Biochemist: The target is an archaeal lipoate--protein ligase: MIGMASKKVLNGKLVTVLIDYHDMIRKIRISGDFFIHPEESINEIEEFLVGLDVRLEKEVIEYKLRNFIRMRDIKLIGFDEEDLTNVIKEAVK

The starting nanobody, numbered sequentially along its chain: EVQLVESGGGTVQPGGSLRLSCEVSGTIFRIYMMGWDRQAPGKQRELVATINIGGRPFYADSVKGRFAISRDKDKNTVYLEMNNLKPEDTAVYYCDVIYDLRGSDSAYLSWGQGTQVTVSS

Modelled complex:
């Protein structure tokens, strides 16, 4: 299945996801006018999310994202882990 | 009904090696993602290694090049090979697993009970 969602984060940036999924994410693309440092880290996040089950509670997805982002020392500017999780959950409704 | 059995912890000298294992059993349908967290006394639990369903590993910078995560899909087991261990690696190590159950519309995250790794001279 293909899902898509966008959210303009309050006092932040536009975050868009395009998700190919079947129970789990098979492929995800995250785009928008946000900043991420290092810039290439967006690809690491996209690859990390492959295989994540979209039926997980959003708090579990957010926890895994936060731990990964901390583990890889990634800086998100204009959105946070909760924002991304909300857009993912919206895209797979 | 799902059990995570961790093993392989212990005490070693600096520069030593250990291999942790975590076997997942029960009424599991699929395992999506497996990883290892650790928690040292007085510190927050941190993710040190994870492996996605496609078999791609990710590591914290503090363990990269020293630790290797792998999984055996036939046995629902995740491993952490720890080499060149340092005193700062001393912690309780927990496996974490994302899975679903046969007949369920939901997925779950579970942790093991933890296994102690101590690196001391």
């Amino acid at each position: 299945m293909i899902g898509m969602a966008s959210k303009k984060v309050l006092n932040g940036k536009l975050v868009t996801v395009l998700i190919d999924y079947h129970d789990m994410i098979r492929k995800i693309r995250i785009s928008g006018d946000f900043f991420i440092h290092p810039e290439e880290s967006i690809n690491e996040i996209e690859e990390f999310l492959v295989g994540l089950d979209v039926r997980l509670e959003k708090e579990v997805i957010e926890y895994k994202l936060r731990n990964f982002i901390r583990m890889r020392d990634i800086k998100l500017i204009g959105f946070d882990e909760e924002d991304l999780t909300n857009v993912i959950k919206e895209a797979v409704k | 009904e799902v059990q995570l059995v961790e093993s392989g912890g212990g005490t070693v000298q600096p520069g030593g090696s250990l291999r942790l294992s975590c076997e997942v059993s029960g009424t599991i349908f699929r395992i999506y993602m497996m990883g290892w967290d650790r928690q040292a006394p007085g510190k927050q639990r941190e993710l040190v290694a994870t492996i996605n369903i496609g078999g791609r590993p990710f590591y914290a910078d503090s363990v990269k090049g020293r630790f290797a995560i792998s999984r055996d899909k036939d046995k629902n087991t995740v491993y952490l090979e720890m080499n060149n261990l340092k005193p700062e690696d001393t912690a309780v190590y927990y496996c974490d697993v994302i899975y679903d159950l046969r007949g369920s519309d939901s997925a779950y995250l579970s942790w093991g009970q933890g296994t102690q790794v101590t690196v001391s001279s």

Structural biologist: Every structure and binding outcome here is computed rather than measured.

Biochemist: Take I53->L with R56->H in the nanobody's CDR2. I53 rests against target M24 and G51, and R56 forms a salt bridge with target E47. Does predicted binding rise?

Structural biologist: No, it falls sharply, and no reliable pose emerges. Histidine, shorter and mostly neutral, probably cannot maintain the bridge, though either mutation could be responsible.

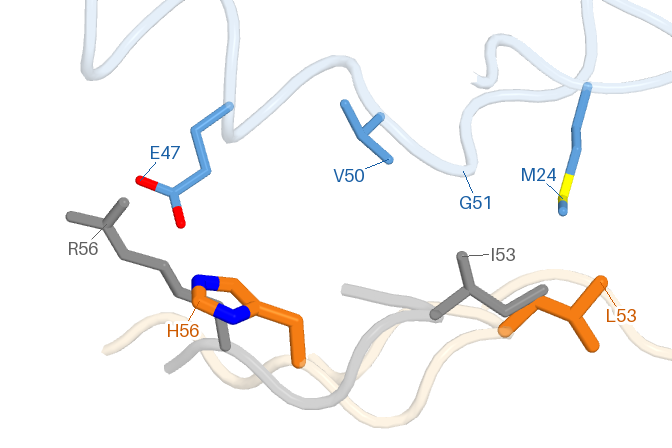
I53->L and R56->H near target M24, E47 and G51, with old side chains gray, new ones orange and target residues blue. Here and below, any dashes link polar atoms that lie close in one sampled model; a bond that most other predictions lack is treated as absent in the text.

Biochemist: Next, N52->I with S104->A. N52 in CDR2 hydrogen-bonds to target E47's backbone, and S104 in CDR3 grazes target R55. Which way does predicted binding move?

Structural biologist: Steeply downward, with no dependable placement. A branched, nonpolar side chain may suit position 52 poorly, but the effects are entangled.

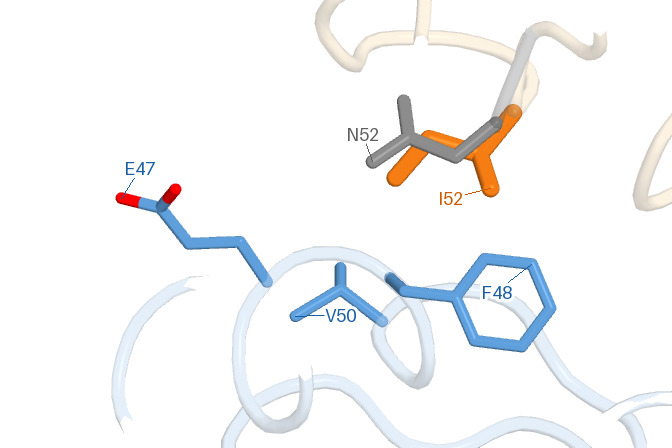
N52->I, overlaid on the earlier pose, near target E47, F48 and V50.

Biochemist: A107 in CDR3 sits against target D53 and L56. Tell me what A107->L does to predicted affinity.

Structural biologist: Lowers it greatly, leaving the pose uncertain. The space probably admits only a small side chain.

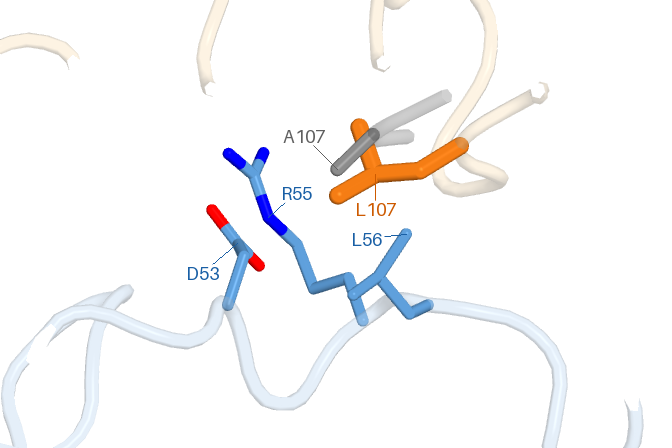
A107->L beside target D53, R55 and L56.

Biochemist: F58 in CDR2 lies against target E47, F48 and F68. Does predicted binding drop with F58->N?

Structural biologist: Yes, heavily, and no convincing complex forms. Asparagine probably cannot replace a broad ring against the target's phenylalanines.

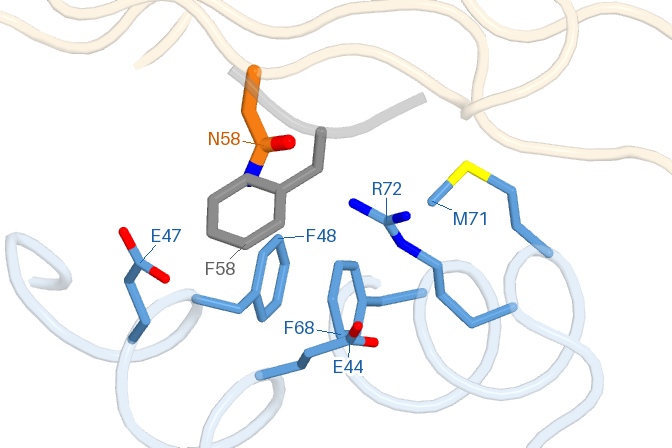
F58->N near target E47, F48 and F68.

Biochemist: S106 in CDR3 only brushes target R55. What consequence does S106->D have?

Structural biologist: Predicted binding becomes weaker, and the pose is unreliable. Target D53 and E57 may repel the added negative charge despite the nearby arginine.

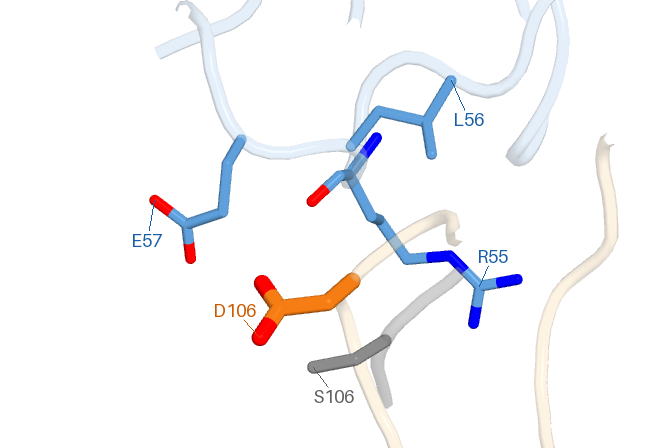
S106->D, overlaid on the earlier pose, near target R55, L56 and E57.

Biochemist: M33 in CDR1 contacts target F48 and L52. Does M33->L raise predicted binding?

Structural biologist: No, in this background it falls a long way, without a trustworthy pose. Both side chains are hydrophobic, and the contacts don't explain the loss.

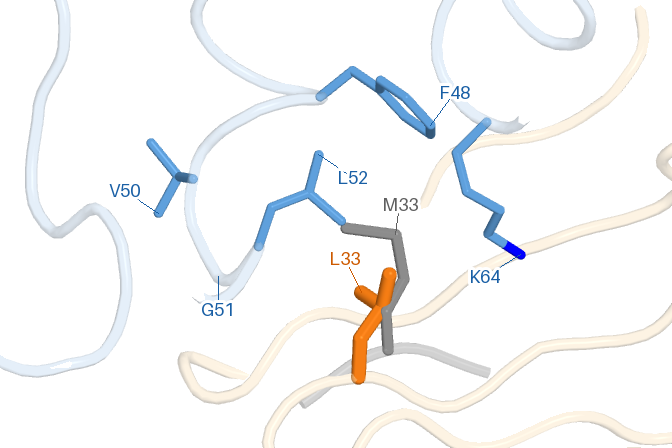
M33->L near target F48, L52 and K64.

Biochemist: Now Y32->R with F58->L. Y32 in CDR1 touches target M24 and D53 and hydrogen-bonds to target R55, while F58 meets target E47, F48 and F68. What is the predicted direction?

Structural biologist: Far downward, with no settled pose. Arginine might repel target R55, and leucine covers less surface than a ring. Either could matter.

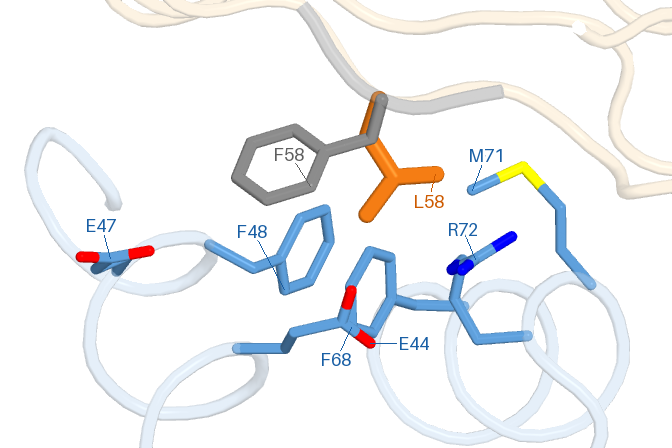
F58->L, overlaid on the earlier pose, near target E47, F48 and F68.

Biochemist: G54 in CDR2 makes no consistent contact with the target. What does G54->F do to predicted affinity?

Structural biologist: Raises it greatly, so this mutant becomes the baseline. The ring settles against target V50, and nanobody R30 is no longer close to the similarly charged target R55. Replacing flexible glycine may steady the loop as well as add contact.

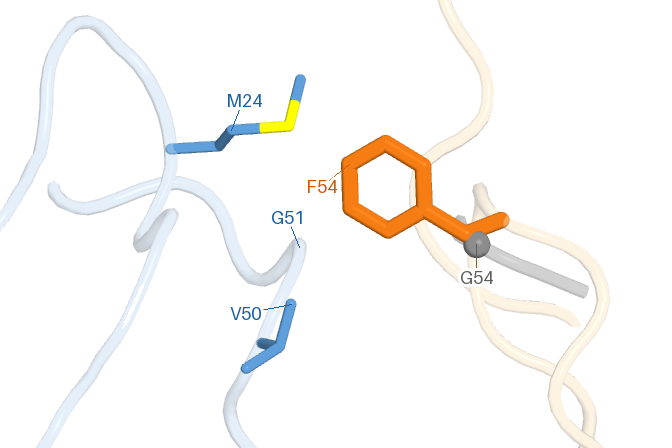
G54->F near target M24, V50 and G51.

Biochemist: Judge Y32->W with F58->L. Y32 touches target M24 and now hydrogen-bonds to target D53; F58 still meets target E47, F48 and F68. Does predicted binding drop?

Structural biologist: Yes, drastically, and the placement is uncertain. Tryptophan may be too bulky, but every mutant so far without the F58 ring has suffered, which makes that loss the likelier cause.

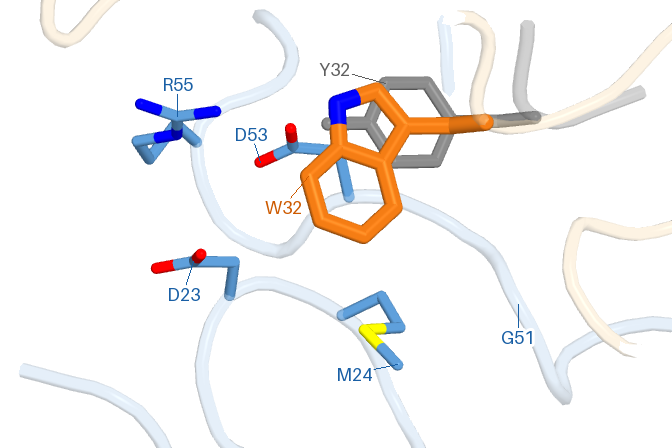
Y32->W near target M24, D53 and R55.

Biochemist: Y59 in CDR2 hydrogen-bonds through its backbone to target R72. What follows from Y59->F?

Structural biologist: Predicted binding is essentially unchanged, so the baseline stays. The bond survives, as it makes no use of the hydroxyl.

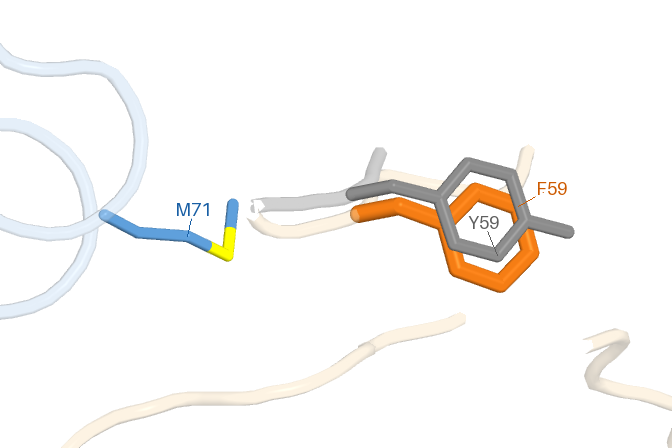
Y59->F near target M71.

Biochemist: Consider Y32->T with D100->E. Y32 contacts target M24 and D53. D100 in CDR3 pairs with target R55, close to the acidic target D53. Does predicted binding rise?

Structural biologist: No, it stays about flat, and neither mutation is kept. Glutamate preserves both the salt bridge and the nearby repulsion. Threonine only skims target M24 and G51, so the Y32 ring appears dispensable, at least in this pairing.

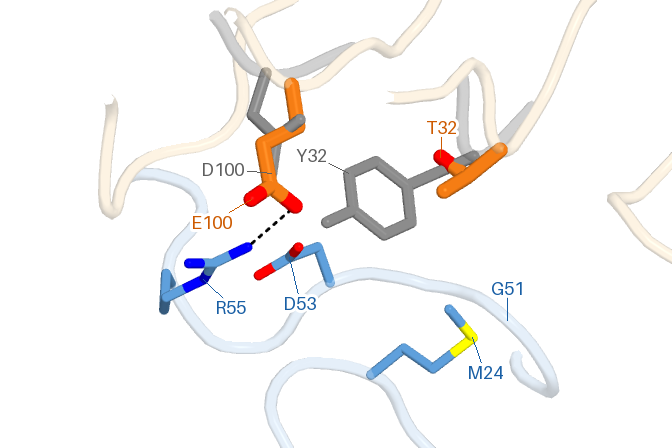
Y32->T and D100->E near target M24, G51, D53 and R55.

Biochemist: F54 leans on target V50. Which way does F54->T move predicted binding?

Structural biologist: Neither way appreciably, so F54 stays. Threonine hardly reaches target V50. Nanobody N52 regains its bond to target E47's backbone and I53 its contact with target G51, while M33 leaves target L52 and A60 leaves target M71. These shifts may balance out, and an aromatic ring seems optional.

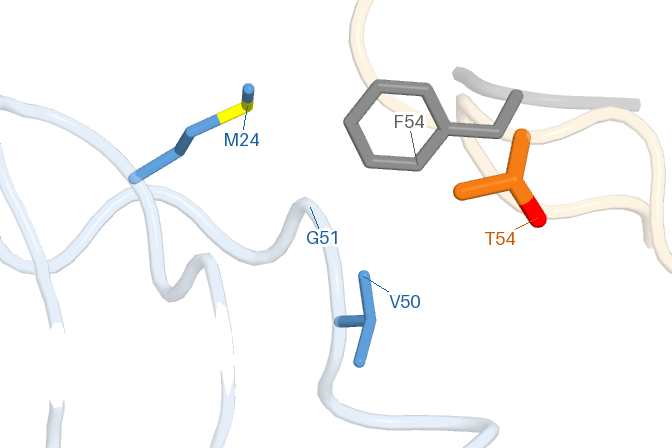
F54->T near target M24, V50 and G51.

Biochemist: Now N52->I with D96->E. In this baseline N52 lightly touches target E47 and V50, and D96 in CDR3 forms a salt bridge with target K64. What happens to predicted affinity?

Structural biologist: It is much lower. E96 keeps the bridge and I52 reaches target F48, but nanobody I53 and F54 lose target M24 and V50, and R30 again approaches target R55. New contacts from M33 to target K64 and R56 to target E44 don't compensate. Isoleucine may displace CDR2, although neither mutant containing it isolates its effect.

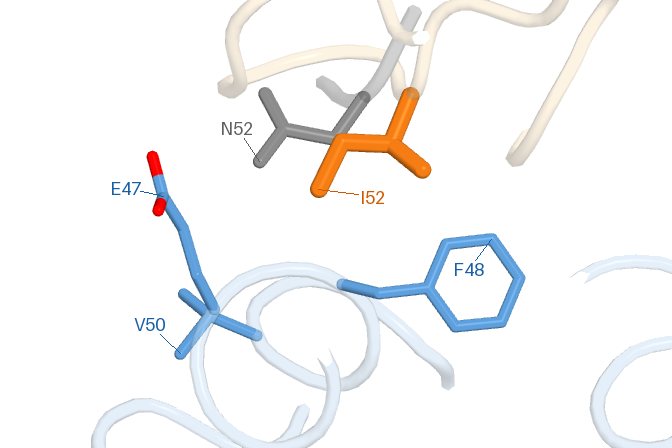
N52->I near target E47, F48 and V50.

Biochemist: Judge F54->D with D105->E. F54 contacts target V50, and D105 in CDR3 hydrogen-bonds through its backbone to target R55. Does predicted binding drop?

Structural biologist: Yes, severely, with no credible pose. A backbone bond could survive the longer side chain, so I suspect the charge beside nonpolar target V50, without proof from this pair.

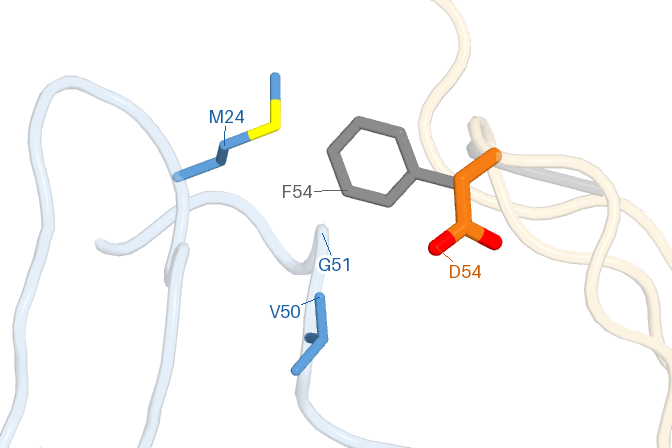
F54->D, overlaid on the earlier pose, near target M24, V50 and G51.

Biochemist: And what consequence does F54->E have alone, at that same contact with target V50?

Structural biologist: Predicted binding becomes much weaker, and the pose is again unresolved. Since neutral threonine is tolerated, the likely problem is stripping water from a carboxylate against a hydrophobic patch.

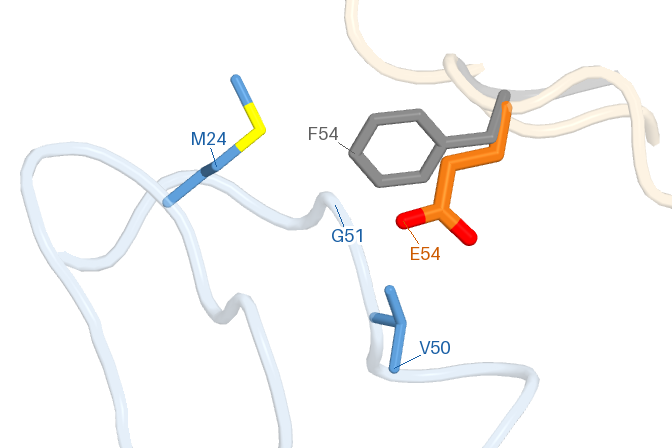
F54->E, overlaid on the earlier pose, near target M24, V50 and G51.

Biochemist: Take M33->L on the present baseline, where M33 contacts target F48 and L52. Does predicted binding rise?

Structural biologist: Yes, it rises, and this becomes the baseline. Leucine keeps the same partners, so the contacts don't explain the gain. The same mutation fared badly before G54->F; perhaps the less flexible leucine fits only once CDR2 is steadied.

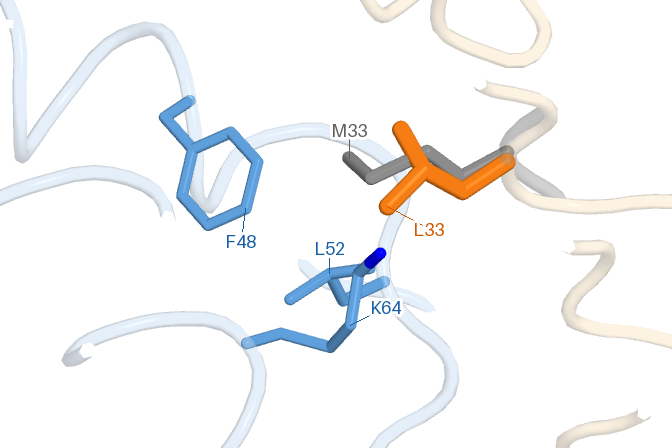
M33->L near target F48, L52 and K64.

Biochemist: Next, S106->T with A107->S. S106 grazes target R55 and E57, and A107 rests on target L56. In which direction does predicted binding go?

Structural biologist: Upward, and both mutations enter the baseline. T106 hydrogen-bonds to target R55's backbone. S107 nestles against target D53 and hydrogen-bonds to it, while nanobody Y32 gives up its bond there. Small hydroxyl side chains plausibly suit this polar loop, though this mutant cannot apportion the credit.

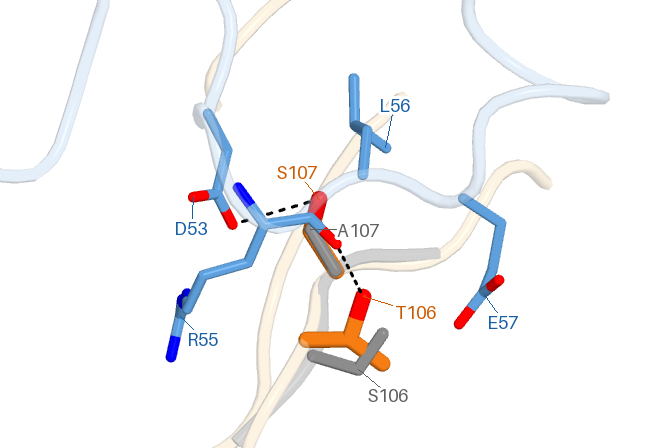
S106->T and A107->S near target D53, R55, L56 and E57.

Biochemist: With T106 bonded to target R55's backbone, what does T106->G do to predicted affinity?

Structural biologist: Leaves it about the same, so T106 stays. Glycine loses the bond and just brushes target D53 and R55, suggesting that the bond contributes little.

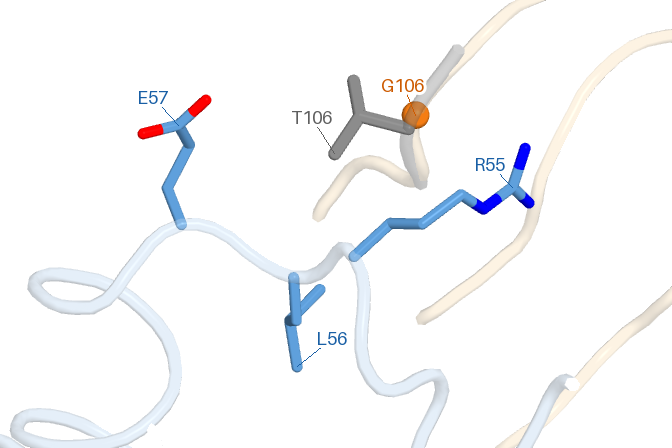
T106->G near target R55, L56 and E57.

Biochemist: Judge T106->S, at that same bond to target R55. Does predicted binding drop?

Structural biologist: No, it holds steady, and the baseline is unchanged. Serine makes only slight contact with target R55. Because this restores the original residue while retaining S107, the earlier gain probably comes from A107->S.

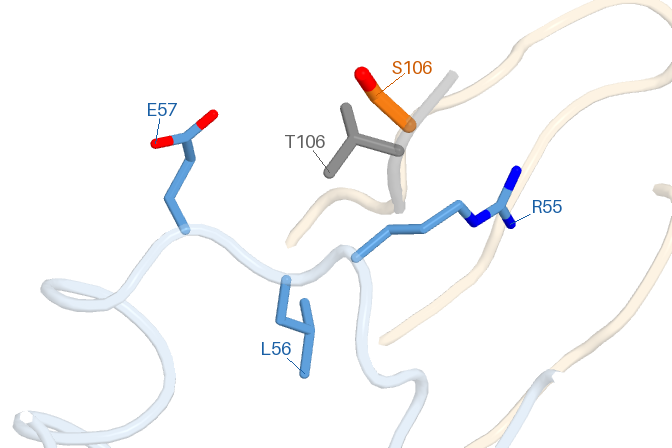
T106->S near target R55, L56 and E57.

Biochemist: Which design comes out best overall?

Structural biologist: The one carrying M33->L, G54->F, S106->T and A107->S. It has a confidently modelled interface and is predicted to bind far better than the starting nanobody.

Its sequence is: EVQLVESGGGTVQPGGSLRLSCEVSGTIFRIYLMGWDRQAPGKQRELVATINIFGRPFYADSVKGRFAISRDKDKNTVYLEMNNLKPEDTAVYYCDVIYDLRGSDTSYLSWGQGTQVTVSS

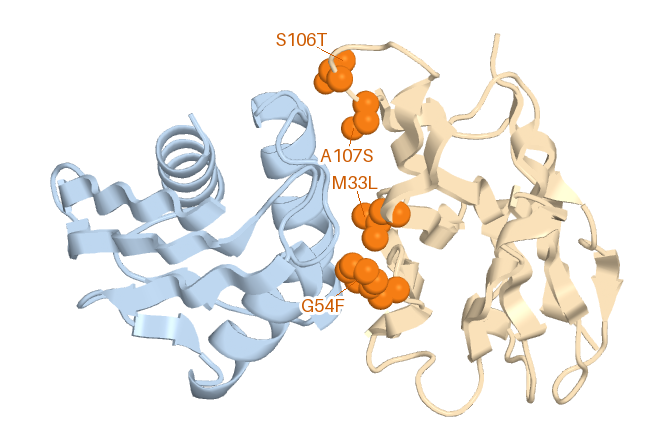
The final complex, with the target pale blue, the nanobody pale orange and side chains that differ from the start as orange spheres.

Biochemist: So what does this target want from a binder?

Structural biologist: The predictions favor hydrophobic contact combined with matched charges. Nanobody F58 covers target F48 and F68 and appears to need its ring. Position 33 takes a hydrophobic side chain against target F48 and L52, with leucine preferred once F54 is present. I53 and F54 cover target M24, V50 and G51, and position 54 does well with phenylalanine or neutral threonine. Position 107 favors a small hydrogen-bond donor facing target D53.

The modelled salt bridges join nanobody R30, R56, D61, D96 and D100 to target D23, E47, R72, K64 and R55, respectively. Nanobody L47, I98, L109 and W111 add packing along the target helix running from V60 to M71. None of these is tested on its own.

Position 59 tolerates phenylalanine, and position 106 accepts glycine, serine or threonine. The predictions argue against acidic residues at 54 or 106, bulk at 107 and smaller side chains at 58. Less certainly, because they come paired with other mutations, they disfavor isoleucine at 52 and losing the arginine at 56.